The target is a plasmid stabilization system protein from Olsenella.

Target sequence: MPSTRGSHGMARLLFAEQFIDDAEAIYTPRLASRLERILRMVESFPLSGSSDLPDSIRRVHGDGTRKCSLPPFDLIYEYDEKDDAVTLMGIIPQRRMW

Starting binder sequence: QNPEDRLTPAQRAATAARIKELYKRIKADPAPKASTVVDVINMIKELNRRSGYLTTEEFYIYLELFQIAHRAAIREALAQ

Structure prediction before any mutation:
């Protein structure tokens, strides 16, 4: 069933250990501020990310998987509409996505 | 998934409050030890693992502490 749009407050953010490790590996102060903006966007609009992902990513993470651009990376997350929860799964270089 | 690893809501709240207190102490210290900052970073990683989530504030604290730890490590290497 589709989730309610327009009345959504903020989704709960869950951080997978792989996402934490990825963030550590690529951290810079500039990346951190850009990441903050993306996380705020995903909290408010969890369906805004693209579901256009390689099959290799979709097979590992499932059908609820979406991405947001964070050049030169893509941020990978899953949204569970039932629980209104976003799980941040990883940060992958864009040239490695495809 | 080990049930004994899970935090109750009260345990999570207490752990999160302790992390925030330690973060404030690190921010007030002009030259915190890298090991002290890394210990708090590891507490946040454990909070995430044992509760299954971080709040956005907790994640931002984590990112800032990572930067502080990096600077502390450089400072300590240069002071040798």
């Amino acid at each position: 069933m589709p989730s309610t749009r327009g009345s959504h407050g903020m989704a709960r953010l869950l951080f997978a250990e792989q996402f934490i490790d990825d963030a550590e590996a690529i951290y810079t102060p500039r990346l951190a501020s850009r990441l903050e903006r993306i996380l705020r966007m995903v909290e408010s609009f969890p369906l805004s990310g693209s579901s256009d992902l390689p099959d290799s990513i979709r097979r590992v993470h499932g059908d609820g998987t979406r991405k947001c651009s964070l050049p030169p990376f893509d941020l990978i997350y899953e949204y569970d509409e039932k629980d209104d929860a976003v799980t941040l799964m990883g940060i992958i270089p864009q040239r490695r996505m495809w | 998934q080990n049930p004994e690893d899970r935090l109750t809501p009260a345990q999570r709240a207490a752990t999160a409050a302790r992390i925030k207190e330690l973060y404030k102490r690190i921010k007030a210290d002009p030259a915190p030890k890298a090991s002290t900052v890394v210990d708090v970073i590891n507490m946040i990683k454990e909070l995430n693992r044992r509760s299954g989530y971080l709040t956005t504030e907790e994640f931002y604290i984590y990112l800032e502490l990572f930067q502080i730890a990096h600077r502390a490590a450089i400072r300590e290497a240069l002071a040798q």

Nothing here rests on measurement; every structure and every outcome is a prediction.

The first step, F59L/Q67N in helix 3 of the binder, is likely detrimental to binding relative to the starting design, which remains the incumbent. Leucine replaces an aromatic ring with a smaller branched group, and asparagine shortens an amide side chain. Neither design can be placed reliably on the target, so no particular contact accounts for the difference.

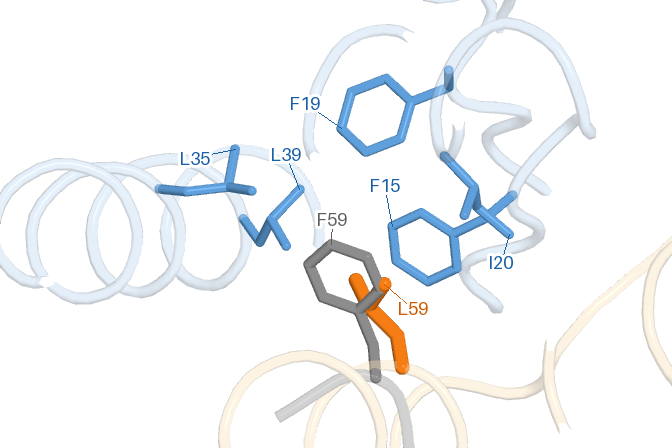
The binder's F59L edit, with the old side chain in gray, the new one in orange, and target F15, F19, I20, L35 and L39 in blue. Only one of the repeated predictions is pictured each time, with dashes for its possible hydrogen bonds; a bond that most other predictions lack is treated as absent in the text.

It seems that L54Y, placed in the incumbent, is inconsequential for predicted binding. This position, in the binder loop before helix 3, gains a ring and a hydroxyl group, but the binder's placement stays uncertain. Leucine is retained.

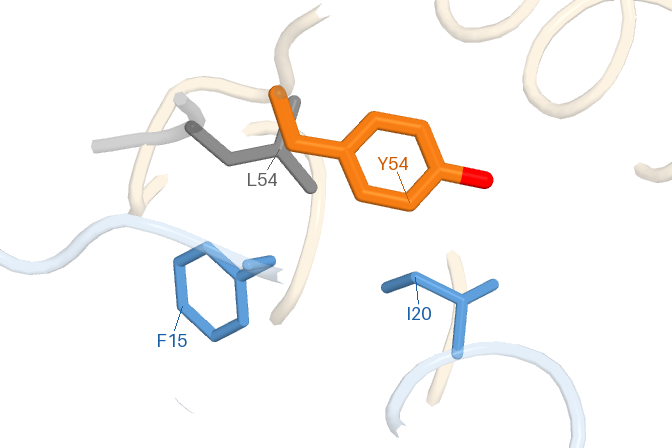
L54Y on the binder, shown with target F15 and I20.

With F59I/Y60P included, the binder is expected to underperform the incumbent. Helix 3 loses neighboring aromatic rings and takes on a proline, which cannot donate a backbone hydrogen bond. Either change could be costly, but there is no dependable pose in which to examine them. The pair is dropped.

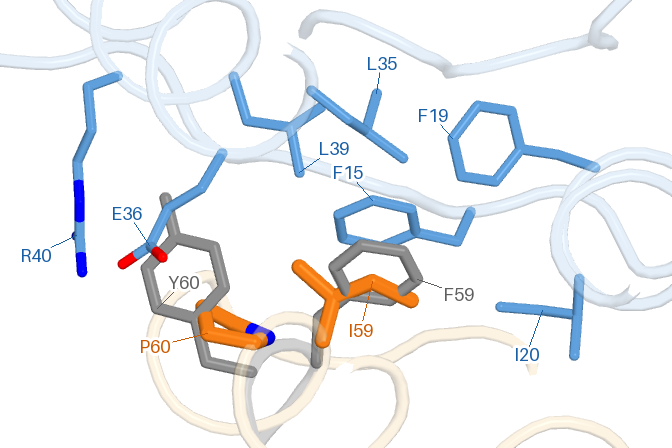
The binder's F59I/Y60P edits, with target residues including F19, L35, E36 and R40.

N48Q, in binder helix 2, is likely neutral for binding relative to the incumbent. Glutamine keeps the amide and extends its reach by a methylene group, a conservative change that leaves the docking unresolved. Asparagine stays.

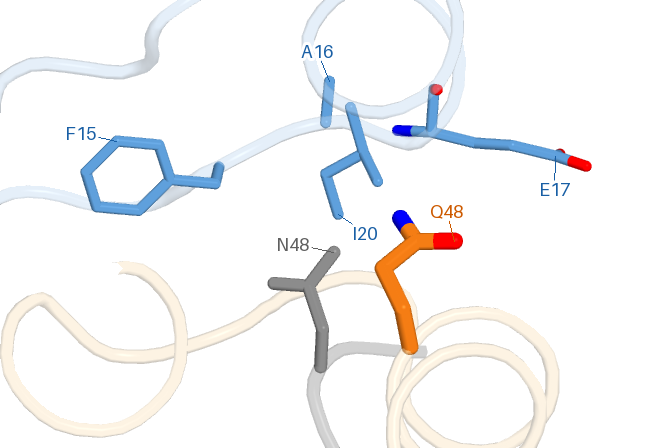
N48Q on the binder, alongside target F15, A16, E17 and I20.

It seems that L54M/F59Y is unfavorable to predicted binding. The binder loop receives a more flexible hydrophobic side chain, while the ring in helix 3 acquires a polar hydroxyl. No trustworthy contacts are available to explain the result, and neither edit is kept.

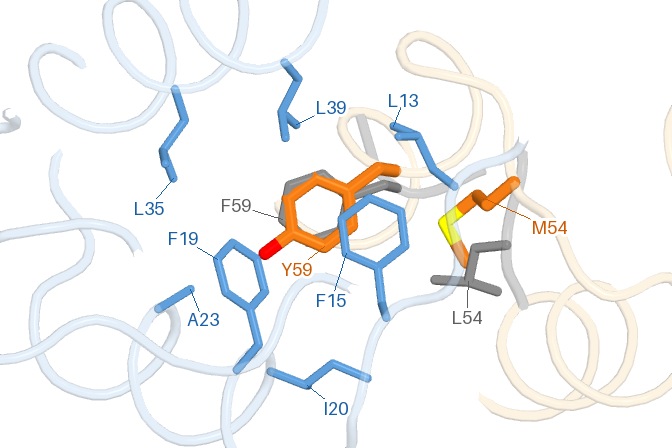
The binder's L54M/F59Y edits, with target residues including L13, F15, F19 and I20.

With R49G/T55M in place, the binder is predicted to track the incumbent closely. Helix 2 gives up a positive charge, and the following loop exchanges a small polar side chain for a longer nonpolar one. Since both designs lack a settled pose, the tie says little about what these positions could contribute. The incumbent stands.

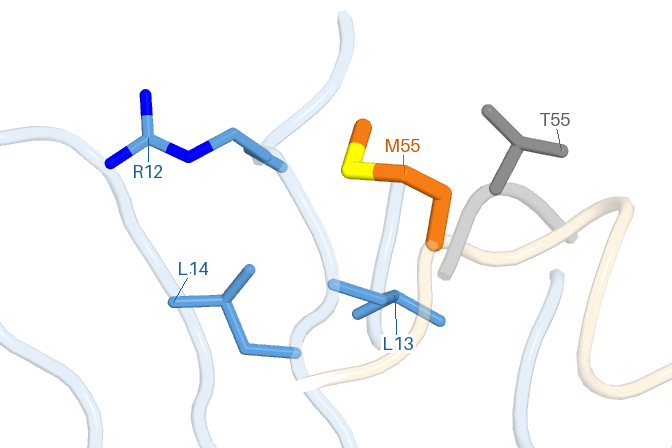
The binder's T55M edit, shown with target R12, L13 and L14.

E64D, in binder helix 3, is likely beneficial for binding relative to the incumbent, and the variant takes its place. The binder now has a credible pose, in which its F59 lies among hydrophobic target residues and its K45 pairs with target D21. Yet D64 itself makes no lasting contact with the target. Aspartate holds the same charge closer to the backbone, so the benefit may be indirect; the contacts do not reveal its cause.

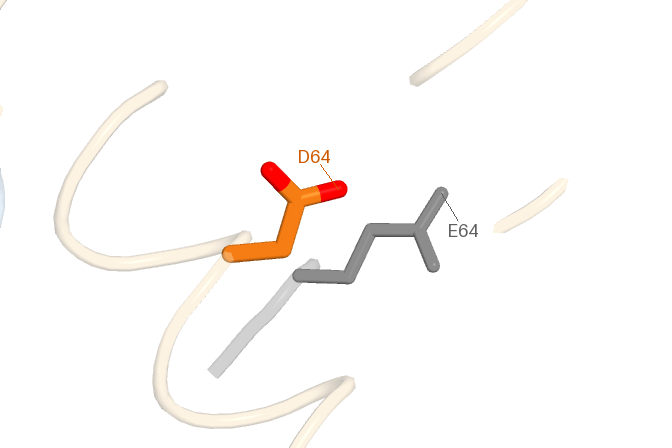
E64D on the binder, with no target residue near enough to be drawn.

It seems that L63G/F66L, placed in the new incumbent, is strongly unfavorable to predicted binding. In helix 3, binder L63 rests against target I26 and L35, and binder F66 against target E24 and Y27. After the edits, no reliable pose remains. Glycine removes a packing side chain and tends to loosen helices, while leucine lacks the flat face of phenylalanine. Either may contribute, and both are discarded.

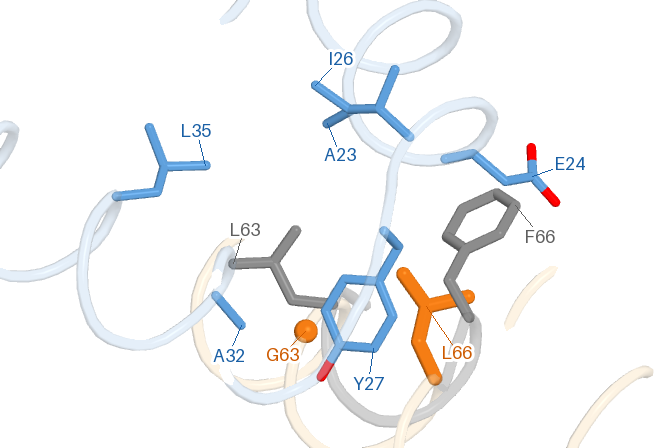
The binder's L63G/F66L edits, with target residues including E24, I26, Y27 and L35.

As long as F59V/F66H is included, the binder is expected to fall far short of the incumbent. Binder F59 ordinarily nestles among target F15, F19, I20, A23, L35 and L39, a broad nonpolar patch that valine is probably too small to cover. Histidine also makes the ring facing target E24 and Y27 smaller and more polar. The variant has no clear placement and is set aside, with the blame undivided between its edits.

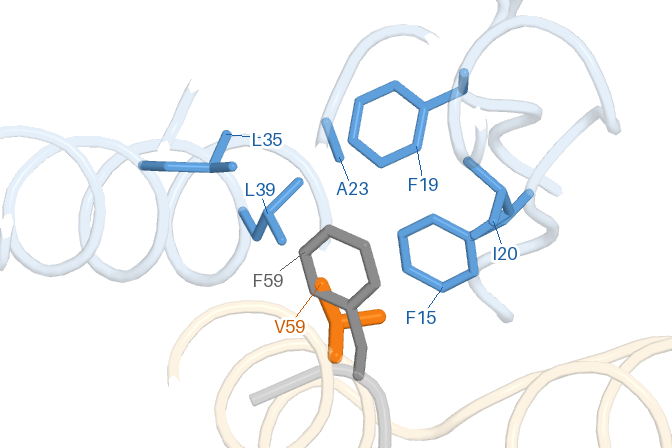
The binder's F59V edit amid target F15, F19, I20, A23, L35 and L39.

F59L/Y62F is likely very detrimental to binding relative to the incumbent. Binder Y62, one helical turn from F59, lies against target I20 and A23 and forms a hydrogen bond to the backbone of I20. Phenylalanine has no hydroxyl to offer that backbone, and leucine at 59 presents less surface to the hydrophobic patch. These losses together could explain why the pose becomes uncertain. Neither edit is adopted.

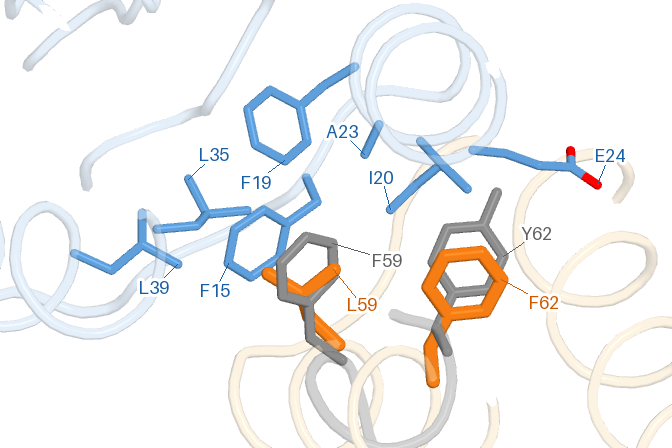
The binder's F59L/Y62F edits, with target residues including F19, I20, A23 and E24.

It seems that G52F, in the binder loop between helices 2 and 3, is unfavorable to predicted binding. The glycine has no persistent contact with the target, yet its replacement leaves the docking in doubt. Interface contacts do not explain this. The loop may need a backbone conformation or a tight fit that suits glycine, which is retained.

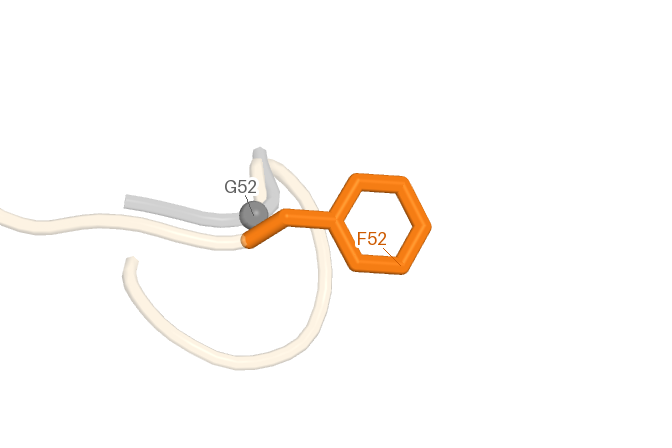
The binder's G52F variant laid onto the earlier design's pose, with no target residue close enough to show.

With F66I included, the binder is predicted to underperform the incumbent. Isoleucine in helix 3 still meets target E24 but loses Y27. Elsewhere, binder K45 loses its salt bridge to target D21, binder L63 leaves target I26, and binder Y62 moves its hydrogen bond from the backbone of target I20 to E24. New packing of binder Y53 against target L14 and binder Y60 against target L39 apparently fails to compensate. The incumbent is unchanged.

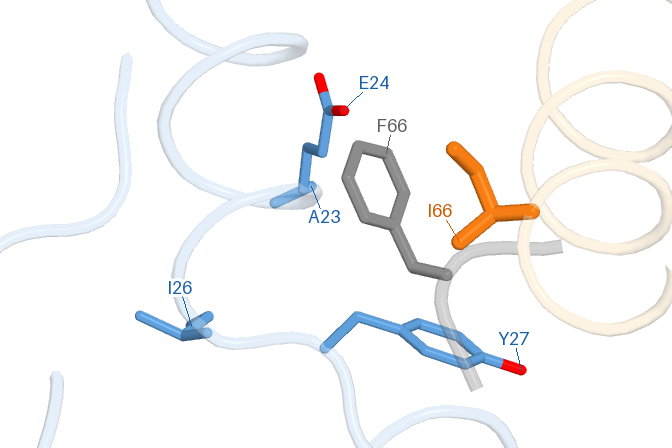
F66I on the binder, shown with target A23, E24, I26 and Y27.

H70W, farther along binder helix 3, is likely detrimental to binding relative to the incumbent. Histidine lies against target Y27, whereas the tryptophan variant cannot be positioned with confidence. A larger ring helps only where there is room for it, and the indole may fit poorly here. Histidine stays.

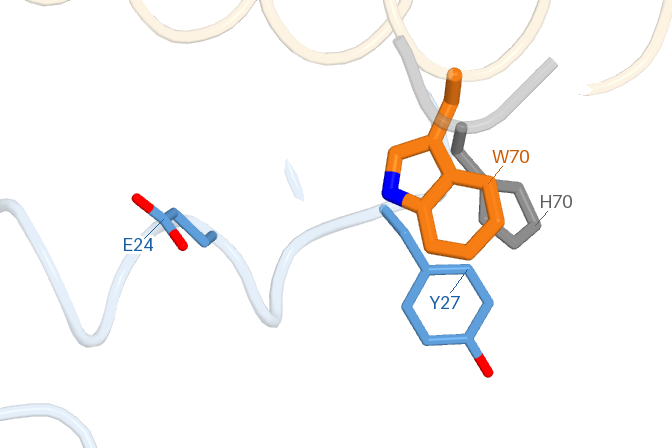
H70W on the binder, beside target E24 and Y27.

It seems that L54V/F59Y is highly unfavorable to predicted binding. Binder L54 only grazes target F15 and I20 from the loop, while F59 engages the hydrophobic patch extensively. The variant loses its defined pose and is not kept. Burying a tyrosine hydroxyl without a partner is a plausible cost, consistent with the earlier L54M/F59Y result, although both steps also alter position 54.

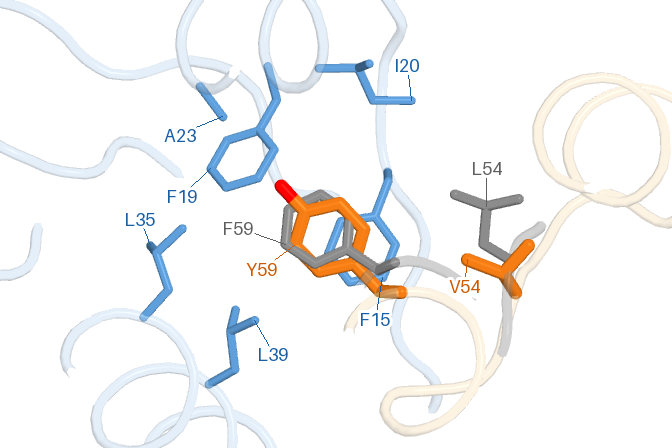
The binder's L54V/F59Y edits, with target F15, F19, I20, A23, L35 and L39.

As long as K45Q is included, the binder is expected to trail the incumbent by a wide margin. From helix 2, binder K45 forms a salt bridge with target D21. Glutamine can form hydrogen bonds but is shorter and uncharged, and with it the binder has no assured placement. Because the edit stands alone, it suggests that a positive charge facing this acidic part of the target matters greatly. Lysine is retained.

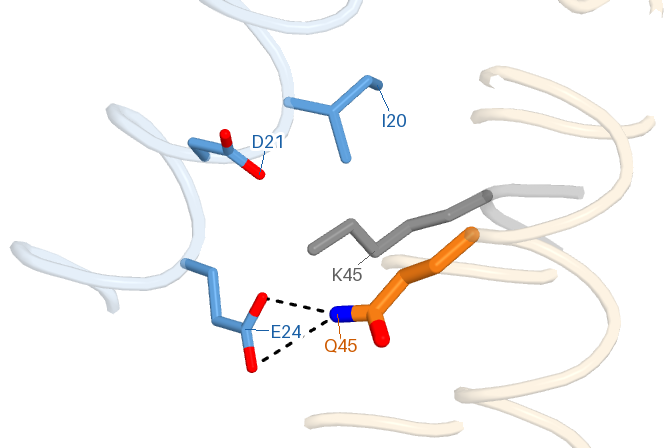
K45Q on the binder, shown with target I20, D21 and E24.

E58M/H70Q, both in binder helix 3, is likely detrimental to binding relative to the incumbent. Locally, little changes: position 58 has no stable target contact before or after, and glutamine at 70 still meets target Y27. The binder shifts, however, separating its K45 from target D21, its F59 from target A23 and its Y60 from target E36. These more distant losses probably explain the result, though neither edit can be singled out. Both are dropped.

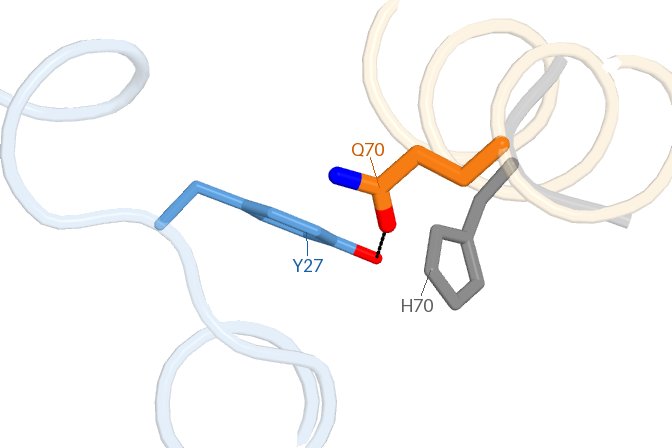
The binder's H70Q edit beside target Y27, with the old binder laid onto the new pose.

It seems that T56A/F66I, placed in the incumbent, is strongly favorable to predicted binding, and both edits are carried forward. At the start of helix 3, binder T56 only brushes target E43, and alanine makes no sustained contact. Binder I66 meets both target E24 and Y27, as phenylalanine does, and the contact lost elsewhere is between binder L63 and target I26.

The comparison with F66I alone is instructive. That edit fares worse on the same incumbent, so T56A makes the difference when isoleucine is present. With alanine, the binder keeps its K45 salt bridge and the hydrogen bond from its Y62 to the target backbone. Alanine may favor the helix or let it seat differently, but its own contacts offer no explanation, and its effect without F66I is untested.

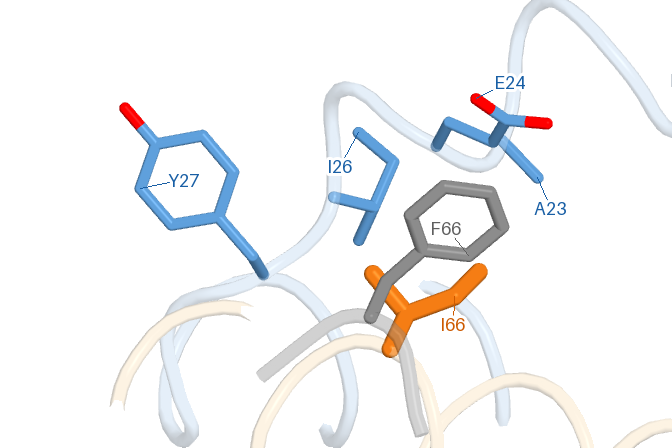
The binder's F66I edit from the T56A/F66I pair, with target A23, E24, I26 and Y27.

The best design overall carries T56A/E64D/F66I. It has a confidently modelled interface and is predicted to bind far better than the starting design.

Final binder sequence: QNPEDRLTPAQRAATAARIKELYKRIKADPAPKASTVVDVINMIKELNRRSGYLTAEEFYIYLDLIQIAHRAAIREALAQ

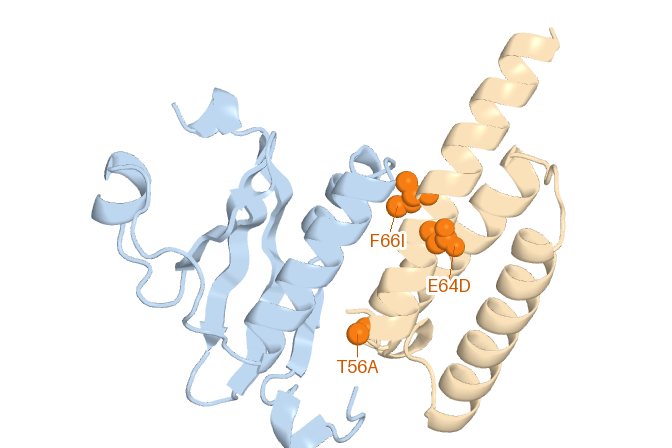
The whole final complex, with the target in pale blue, the binder in pale orange and the side chains that differ from the start as orange spheres.

Against this target, the predictions favor a largely hydrophobic helix face bordered by specific polar contacts. At its center is a nonpolar aromatic ring, binder F59, covering target F15, F19, I20, A23, L35 and L39. Every variant that replaces it fares worse, although each carries a second edit. Binder Y62 supplies both packing and a backbone hydrogen bond at target I20, and binder L63 adds aliphatic packing against target L35. Farther along, binder I66, Q67 and H70 gather around target Y27, with I66 also reaching target E24 and Q67 reaching target P29.

On helix 2, the predictions favor a long, positively charged side chain at binder position 45, where lysine pairs with target D21 and E24 in the final design. Binder N48 donates or accepts a hydrogen bond at the backbone of target F15, while binder R49, L54 and Y60 lie against target E17, F15 and E36, respectively. The individual worth of these supporting contacts is not established.

Away from direct contact, the favored binder residues are aspartate at 64, glycine at 52 and alanine at 56 in combination with isoleucine at 66. The predictions argue against removing the charge at 45, shrinking or hydroxylating the ring at 59, placing phenylalanine at 52 or tryptophan at 70, and introducing I66 while threonine remains at 56.